How does a small protein grip a surface where oily side chains lie among charged ones? It has to cover the nonpolar parts without stranding polar groups away from water. That is the problem posed by our target, a nucleotidyltransferase family protein from a Deltaproteobacteria bacterium, at a site built from helices, loops and a strand.

Here is the target: MMDTSHKLQKLIAKAIATKDKLERQIYVAAVISSAFEKKGIQTVLVGGAVVEYYTAGGYTTADIDMILPPLEKEEVESVMKELGFERFEDYRHWLHPDIPVPVEFPPGPLQVGHLLIQEVNEIEVEKIKLKILKVEDILLDRLIMAQEWKDLQTQIQAEMLMYAHYAEIDWAYVHQKSSQFGILKQFQKVQRRVKQRVKGK

And here is our starting nanobody: QVQLVESGGGLVQPRGSLRLSCAASGFTVTSALMSWYRQAPGKEREMVSTIYGTIGAINYSDSVKGRFTISRDNAKNTVYLHMNSLKPEDTAVYYCNALSKSGNPWGQGTQVTVSS

Computed backbone of the complex, before any changes:
Amino acid sequence: MMDTSHKLQKLIAKAIATKDKLERQIYVAAVISSAFEKKGIQTVLVGGAVVEYYTAGGYTTADIDMILPPLEKEEVESVMKELGFERFEDYRHWLHPDIPVPVEFPPGPLQVGHLLIQEVNEIEVEKIKLKILKVEDILLDRLIMAQEWKDLQTQIQAEMLMYAHYAEIDWAYVHQKSSQFGILKQFQKVQRRVKQRVKGK
Amino acid sequence: QVQLVESGGGLVQPRGSLRLSCAASGFTVTSALMSWYRQAPGKEREMVSTIYGTIGAINYSDSVKGRFTISRDNAKNTVYLHMNSLKPEDTAVYYCNALSKSGNPWGQGTQVTVSS
């Protein structure tokens, strides 16, 4: 019925009109995902926007980060310019004049620590499938950052993820990967603190 | 006060259908990540489906994709789980959960039993 280009223009218009920051970020990610999918290219949402999604806005971030497979920079530029985005510094950083959501394409491959990620979660927005990291993997990512950078904010994000999804998280997997990544003590410390909060609810 | 109340569980034959309801009070379902979980006897609780925000961003577990549909009626502040092509493996207590700035409540659960 409606072609893909017309559908993407409608999503861009919704992103411009949307006041809720997380909903706007999701619309932008969906638009970009769909545009690359037209060319047979898979994208995966990573970073702080994934934390923001899983915490239902409990954590907020300014931008979105998406992983692309290896591409020529001209192909990335062609897709992003068609969507009305302007290159900020290089082909990995993009701004839209009417949408206050900076977009970054961090270097691939899709990995957490040294683990290549093969399976991801998928959400549906306006009939568009958007791939995102699983809650376990974004949790591990934040625990690695918290330990390596001694960063309280990423530790708080890990706590929020654990609290919000305690009943869902595959703790055996997280434990195993934490041991492999050398962050087991960090993981257990954070998990213990959250476990007490979960008991109290 | 924030509250979730599930209903619609019951006994159903294989390949049958049920619709579960989760009525929310004390917050608006479009302001939350609304989720259905289930717990079979002797198993861990697992995510079934979620719906987030005014945009209605939807997620399904692999075990239910194509068979279950999450939806909501915003005027009734109610989330639904439409379950089709039911299998004995779907037998569980189904729980509604909400994650929002107002809290992270759980419902009491509703039993779904798929016979034979």
């Amino acid at each position: 019925m409606m072609d893909t280009s017309h559908k993407l223009q409608k999503l861009i218009a919704k992103a411009i009109a949307t006041k809720d920051k997380l909903e706007r970020q999701i619309y932008v990610a969906a638009v970009i995902s769909s545009a690359f999918e037209k060319k047979g290219i898979q994208t995966v949402l990573v970073g702080g926007a994934v934390v923001e999604y899983y915490t239902a806005g409990g954590y907020t971030t300014a931008d979105i980060d998406m992983i692309l497979p290896p591409l020529e920079k001209e192909e990335v530029e062609s897709v992003m310019k068609e969507l009305g985005f302007e290159r900020f510094e290089d082909y990995r950083h993009w701004l839209h004049p009417d949408i206050p959501v900076p977009v970054e394409f961090p270097p691939g491959p899709l990995q957490v620590g040294h683990l290549l990620i093969q399976e991801v979660n998928e959400i549906e927005v306006e009939k568009i499938k958007l791939k995102i990291l699983k809650v376990e993997d974004i949790l591990l990512d934040r625990l690695i950052m918290a330990q390596e950078w001694k960063d309280l904010q990423t530790q708080i994000q890990a706590e929020m993820l654990m609290y919000a999804h305690y009943a869902e998280i595959d703790w055996a997997y997280v434990h195993q990967k934490s041991s492999q990544f050398g962050i087991l003590k960090q993981f257990q410390k954070v998990q213990r603190r959250v476990k007490q909060r979960v008991k109290g609810k | 006060q924030v509250q979730l109340v599930e209903s619609g569980g019951g006994l159903v034959q294989p390949r049958g259908s049920l619709r579960l309801s989760c009525a929310a009070s004390g917050f608006t379902v479009t302001s939350a990540l609304m989720s259905w979980y289930r717990q079979a006897p002797g198993k861990e609780r697992e995510m079934v489906s979620t719906i987030y925000g005014t945009i209605g961003a939807i997620n399904y577990s692999d075990s239910v994709k194509g068979r279950f549909t999450i939806s909501r009626d915003n005027a009734k502040n109610t989330v639904y789980l439409h379950m089709n092509s039911l299998k004995p493996e779907d037998t569980a207590v189904y729980y509604c959960n909400a994650l929002s700035k107002s809290g992270n409540p759980w419902g009491q659960g509703t039993q779904v039993t798929v016979s034979s």

Numbering runs sequentially along each chain. Nothing here is measured: structures and outcomes alike are computed. Each mutant is made from, and compared with, the best design so far, which we call the template.

## Tyr52Leu

We begin in the binder's CDR2 loop, where Tyr52 rests against the target's Leu22, Ile26 and Ala56. After Tyr52Leu, predicted binding improves. Leucine keeps target Leu22 and Ala56 and trades Ile26 for Tyr53, while binder Tyr37 stops packing against target Glu168. A smaller aliphatic side chain probably fits this nonpolar patch more comfortably. This mutant becomes the template.

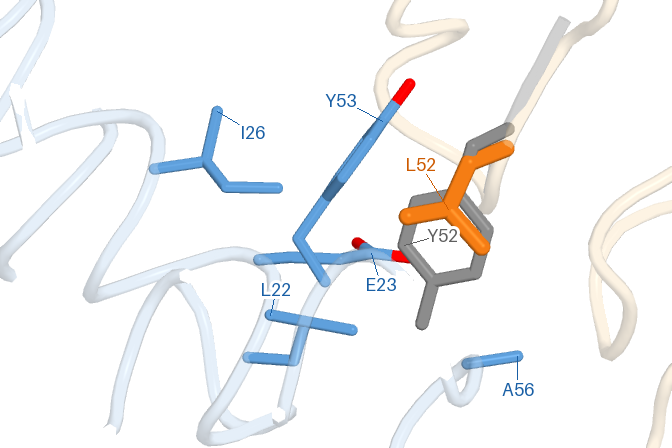
Tyr52Leu, with the old side chain gray, the new one orange, and target Leu22, Glu23, Ile26, Tyr53 and Ala56 blue. The close-ups each come from a single predicted structure, whose polar contacts are dashed; the discussion ignores those that don't recur across predictions.

## Leu52Ile+Asn59Ile

Binder Leu52 touches target Leu22, Tyr53 and Ala56, and Asn59, also in CDR2, lies against target Ile123. With isoleucine at both positions, the binder is expected to bind far less tightly. No reliable complex emerges. Branching close to the backbone may be awkward here, but we cannot tell which substitution is responsible.

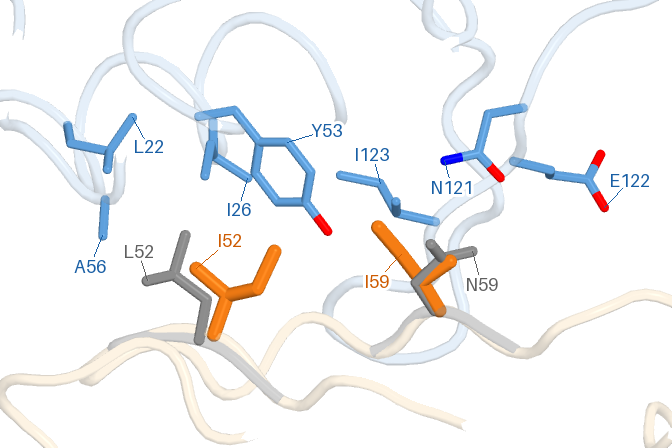
Leu52Ile+Asn59Ile laid onto the template's pose, near target Leu22, Tyr53, Ala56 and Ile123.

## Leu33Ile

In CDR1, Leu33 only grazes target Tyr54, Ala56 and His165. The Leu33Ile mutant is predicted to bind much less avidly than the template, and it cannot be placed with confidence. Such light contacts do not explain so large a loss from moving one methyl group.

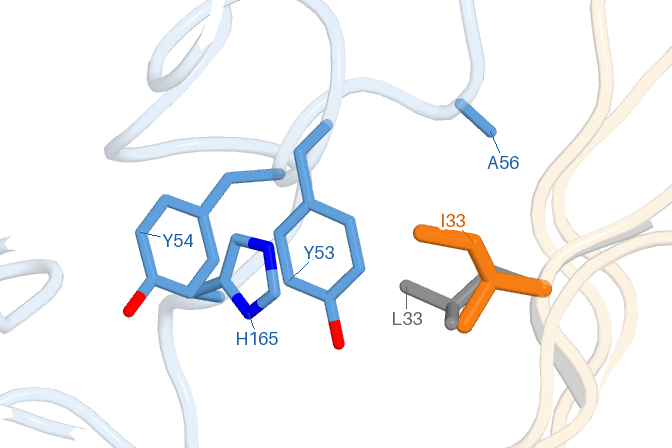
Leu33Ile beside target Tyr53, Tyr54, Ala56 and His165.

## Asn59His+Leu99Tyr

Now we put rings at binder Asn59, which meets target Ile123, and at Leu99 in CDR3, which meets target Thr55, Ala56 and Ala164. Carrying Asn59His+Leu99Tyr, the binder forms a modelled interaction far weaker than the template's. It finds no convincing placement. Either ring might bring a polar group that lacks a partner, though the pair leaves the cause open.

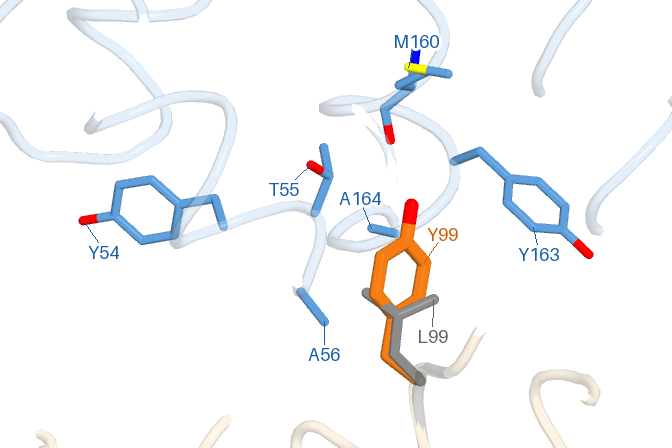
Leu99Tyr laid onto the template's pose, among target Thr55, Ala56, Met160, Tyr163 and Ala164.

## Ala57Pro

Ala57 in CDR2 brushes the target's strand at Ile123, Glu124 and Val125. For predicted binding, Ala57Pro is detrimental. The binder adopts a different pose, with Pro57 against target Tyr163 and Ala164 and its backbone hydrogen bonded to Tyr163. Proline here may disturb the backbone pairing next door, between binder Ile58 and target Glu124.

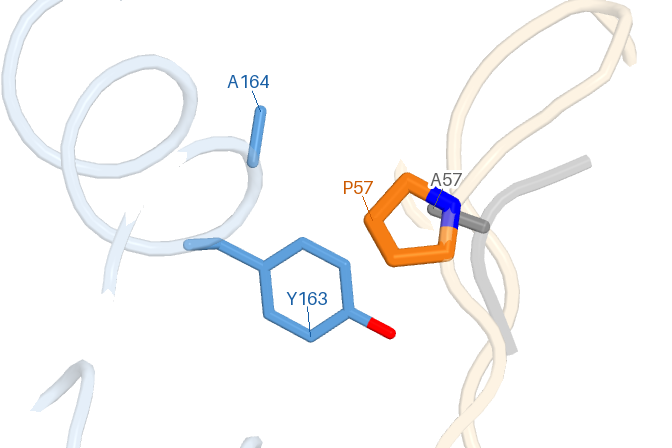
Ala57Pro near target Tyr163 and Ala164, with the template laid onto the new pose.

## Gly53Asn+Thr54Ile

Both of these CDR2 residues face target Glu23: Gly53 skims it, and Thr54 makes a backbone hydrogen bond to it. Gly53Asn+Thr54Ile strongly disfavors binding in the prediction. We get no trustworthy structure to inspect. The loop may no longer sit as it did, through either substitution or both.

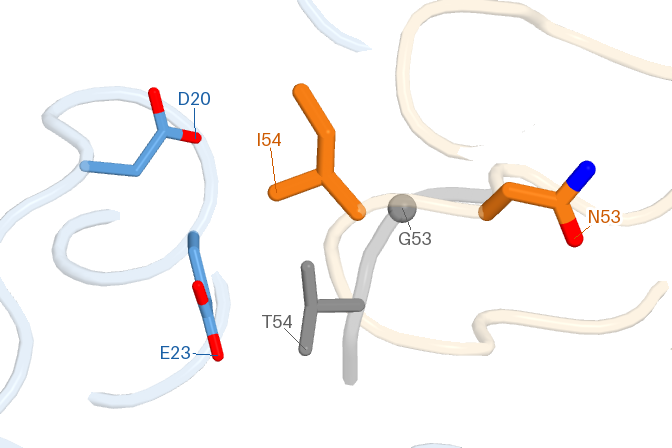
Gly53Asn+Thr54Ile beside target Asp20 and Glu23.

## Val29Phe+Leu52Phe

Val29 in CDR1 has no steady contact with the target, whereas binder Leu52 sits against target Leu22, Tyr53 and Ala56. After both become phenylalanine, predicted binding deteriorates. Phe29 still makes no lasting contact. Phe52 gains target Glu23 and Ile26 but loses Tyr53, and binder Ile55 loses target Tyr27. The ring sits much as the original tyrosine did, suggesting that leucine fits better, although Phe29 could contribute to the loss.

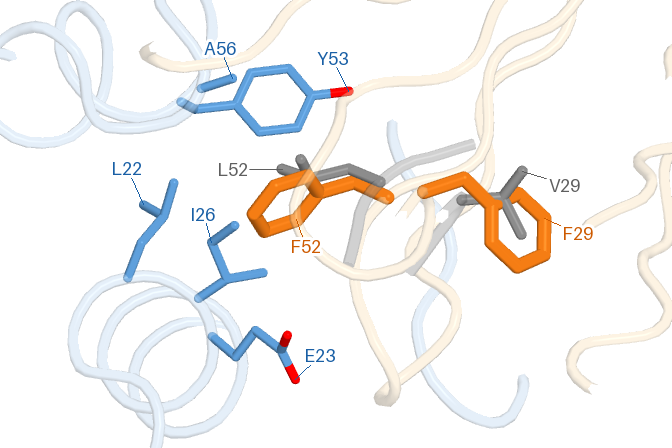
Val29Phe+Leu52Phe with target Leu22, Glu23, Ile26, Tyr53 and Ala56.

## Thr54Val

Next we exchange a hydroxyl for a methyl at binder Thr54, whose backbone bonds to target Glu23. The Thr54Val mutant is predicted to bind about as well as the template. The hydrogen bond survives, presumably because it never needed the hydroxyl. We keep threonine.

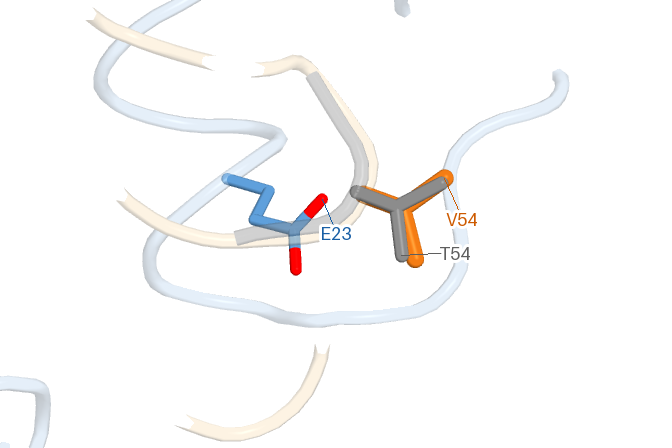
Thr54Val beside target Glu23.

## Leu33Arg

We return to binder Leu33 and its glancing contacts with target Tyr54, Ala56 and His165. Carrying Leu33Arg, the binder forms a weaker computed interaction than the template does. Yet arginine makes hydrogen bonds to target His165 and the backbone of Tyr54. These may not repay the cost of pulling a charge out of water. Together with the isoleucine result, this suggests that leucine's particular shape matters.

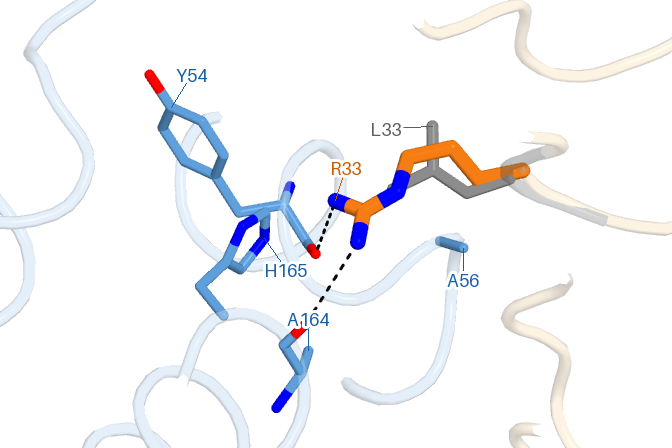
Leu33Arg among target Tyr54, Ala56, Ala164 and His165.

## Leu99Met

Binder Leu99, nestled against target Thr55, Ala56 and Ala164, now becomes methionine. For binding, Leu99Met is predicted to be severely detrimental. No dependable pose results. Being hydrophobic is apparently not enough, and a flexible, unbranched chain may fill this spot poorly.

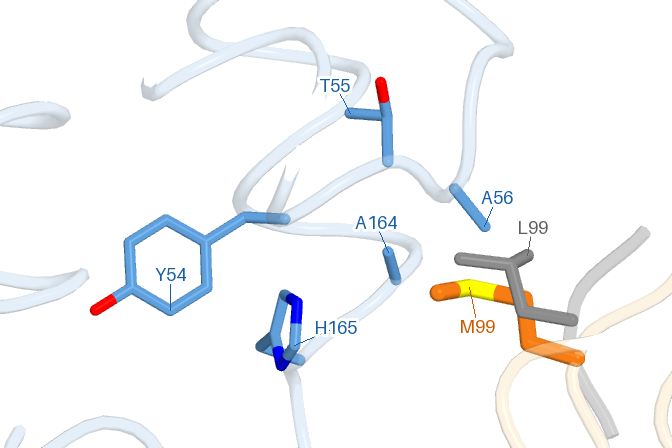
Leu99Met among target Tyr54, Thr55, Ala56, Ala164 and His165.

## Thr54Lys

What about a positive charge at binder Thr54, given its backbone bond to acidic target Glu23? Thr54Lys has a roughly neutral influence on predicted binding. The backbone bond persists and binder Tyr37 regains its packing with target Glu168, but no salt bridge appears. As with valine, the main chain seems to do the work. The template is unchanged.

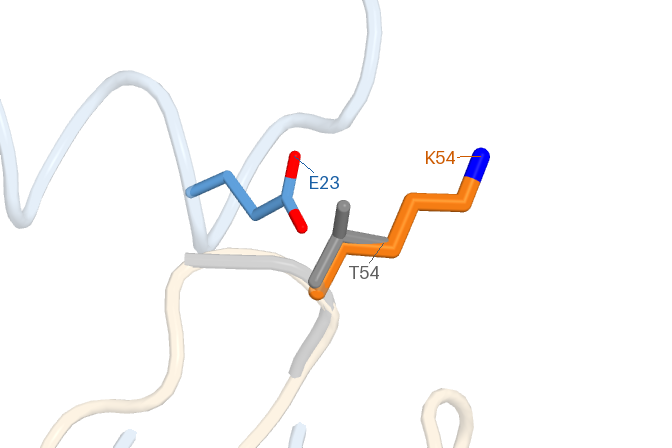
Thr54Lys beside target Glu23.

## Gly56Pro+Leu99Phe

Gly56 in CDR2 just reaches target Glu124, and Leu99 in CDR3 contacts target Thr55, Ala56 and Ala164. After Gly56Pro+Leu99Phe, modelled binding improves, and we carry both forward.

Pro56 makes a main-chain hydrogen bond with the backbone of target Glu126. Phe99 keeps target Thr55 and Ala164, gives up Ala56, and reaches Met160 and Tyr163. Elsewhere, binder Asn104 bonds to the backbone of target Tyr163, binder Tyr37 meets target Glu168, and binder Ile55 leaves target Ile26. Proline may steady the loop while a rigid, nonpolar ring covers more of the helix, but neither substitution can claim the gain alone.

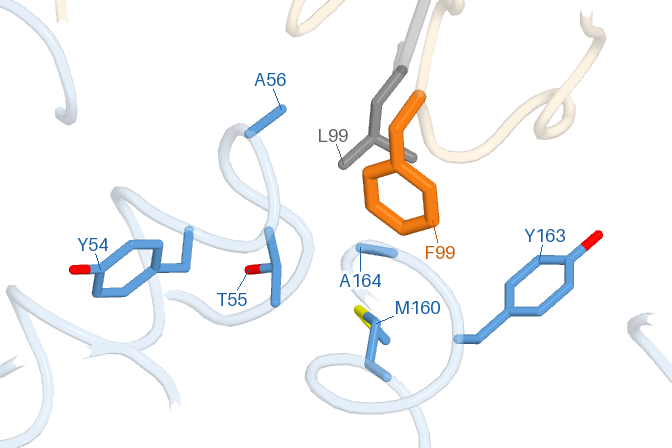
Leu99Phe among target Thr55, Ala56, Met160, Tyr163 and Ala164.

## Ile55Val+Asn104Arg

In this new template, Ile55 of CDR2 leans on target Glu23 and Tyr27, with a backbone hydrogen bond to Glu23. Asn104 of CDR3 touches target Tyr163 and bonds to its backbone. With Ile55Val+Asn104Arg, the binder is expected to bind much less tightly. Val55 touches target Glu23 and Glu126 but loses Tyr27 and the hydrogen bond. Arg104 contacts target Tyr163 and Ala164 and bonds to both backbones. The losses in CDR2 may outweigh those additions, or arginine may carry its own cost.

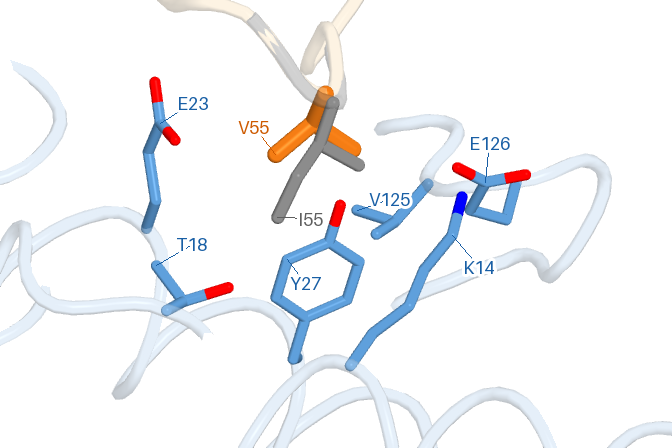
Ile55Val near target Lys14, Glu23, Tyr27 and Glu126.

## Gly53Leu

Binder Gly53, with no side chain, makes only faint contact with target Glu23. The Gly53Leu mutant is predicted to bind more avidly than the template, and replaces it. Leucine lies against target Leu22, Glu23, Ile26 and Tyr27, while binder Ile55 shifts from target Glu23 to Lys10, Leu11 and Lys14. The likely benefit is that both side chains bury more nonpolar helical surface.

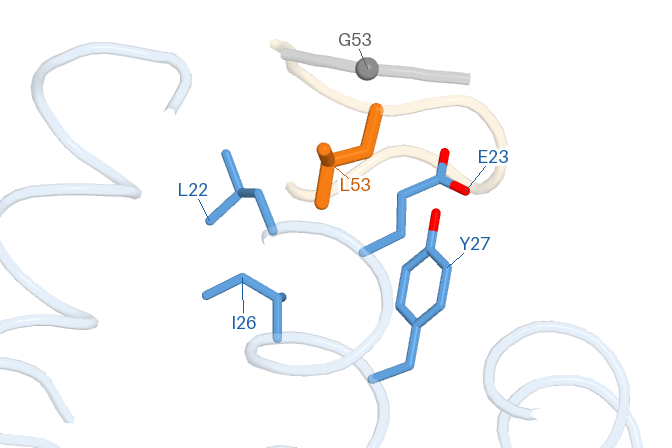
Gly53Leu with target Leu22, Glu23, Ile26 and Tyr27.

## Leu53Ala+Ile55Met

Binder Leu53 holds the contacts just described. Binder Ile55 touches target Lys10, Leu11, Lys14, Tyr27 and Glu126, and its backbone bonds to Tyr27. Leu53Ala+Ile55Met greatly disfavors computed binding. No credible complex remains. Alanine probably leaves the patch uncovered and methionine may replace isoleucine poorly, but we cannot separate the two. We keep the template.

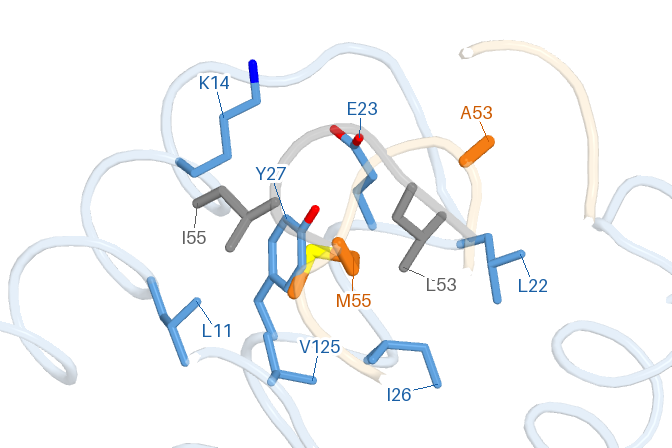
Leu53Ala+Ile55Met laid onto the template's pose, near target Leu11, Lys14, Leu22, Ile26 and Tyr27.

## What this target wants

The best design carries Tyr52Leu+Gly53Leu+Gly56Pro+Leu99Phe. It is predicted to bind far better than the starting nanobody, with a confidently modelled interface.

Here is its sequence: QVQLVESGGGLVQPRGSLRLSCAASGFTVTSALMSWYRQAPGKEREMVSTILLTIPAINYSDSVKGRFTISRDNAKNTVYLHMNSLKPEDTAVYYCNAFSKSGNPWGQGTQVTVSS

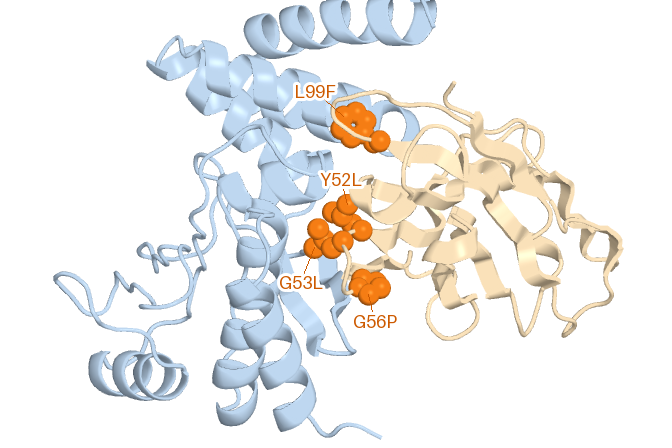
The whole final complex, with the target pale blue, the binder pale orange, and side chains that differ from the start as orange spheres.

The predictions favor branched aliphatic side chains in CDR2: Leu52 against target Tyr53 and Ala56, Leu53 against target Leu22, Ile26 and Tyr27, and Ile55 against target Leu11, Lys14 and Tyr27. Alongside them, binder Ile58 pairs backbones with target Glu124, and binder Asn59 rests on target Ile123. Binder position 54 is tolerant, taking valine or lysine with little change in the template where they are tried.

In CDR3, the predictions favor Phe99, introduced together with Pro56 in CDR2, against target Thr55, Tyr163 and Ala164, with binder Asn104 bonding to the backbone of that tyrosine. The binder's framework adds Tyr37, Arg45 and Met47 around target Ala167 and Glu168.

They argue against isoleucine or arginine in place of binder Leu33, proline at 57 and methionine at 99. Less certainly, since these come in pairs, they discourage trimming Leu53 or Ile55. Above all, they favor well-fitted nonpolar shapes: neither an extra hydrogen bond nor a conservative-looking substitution is a safe bet on this surface.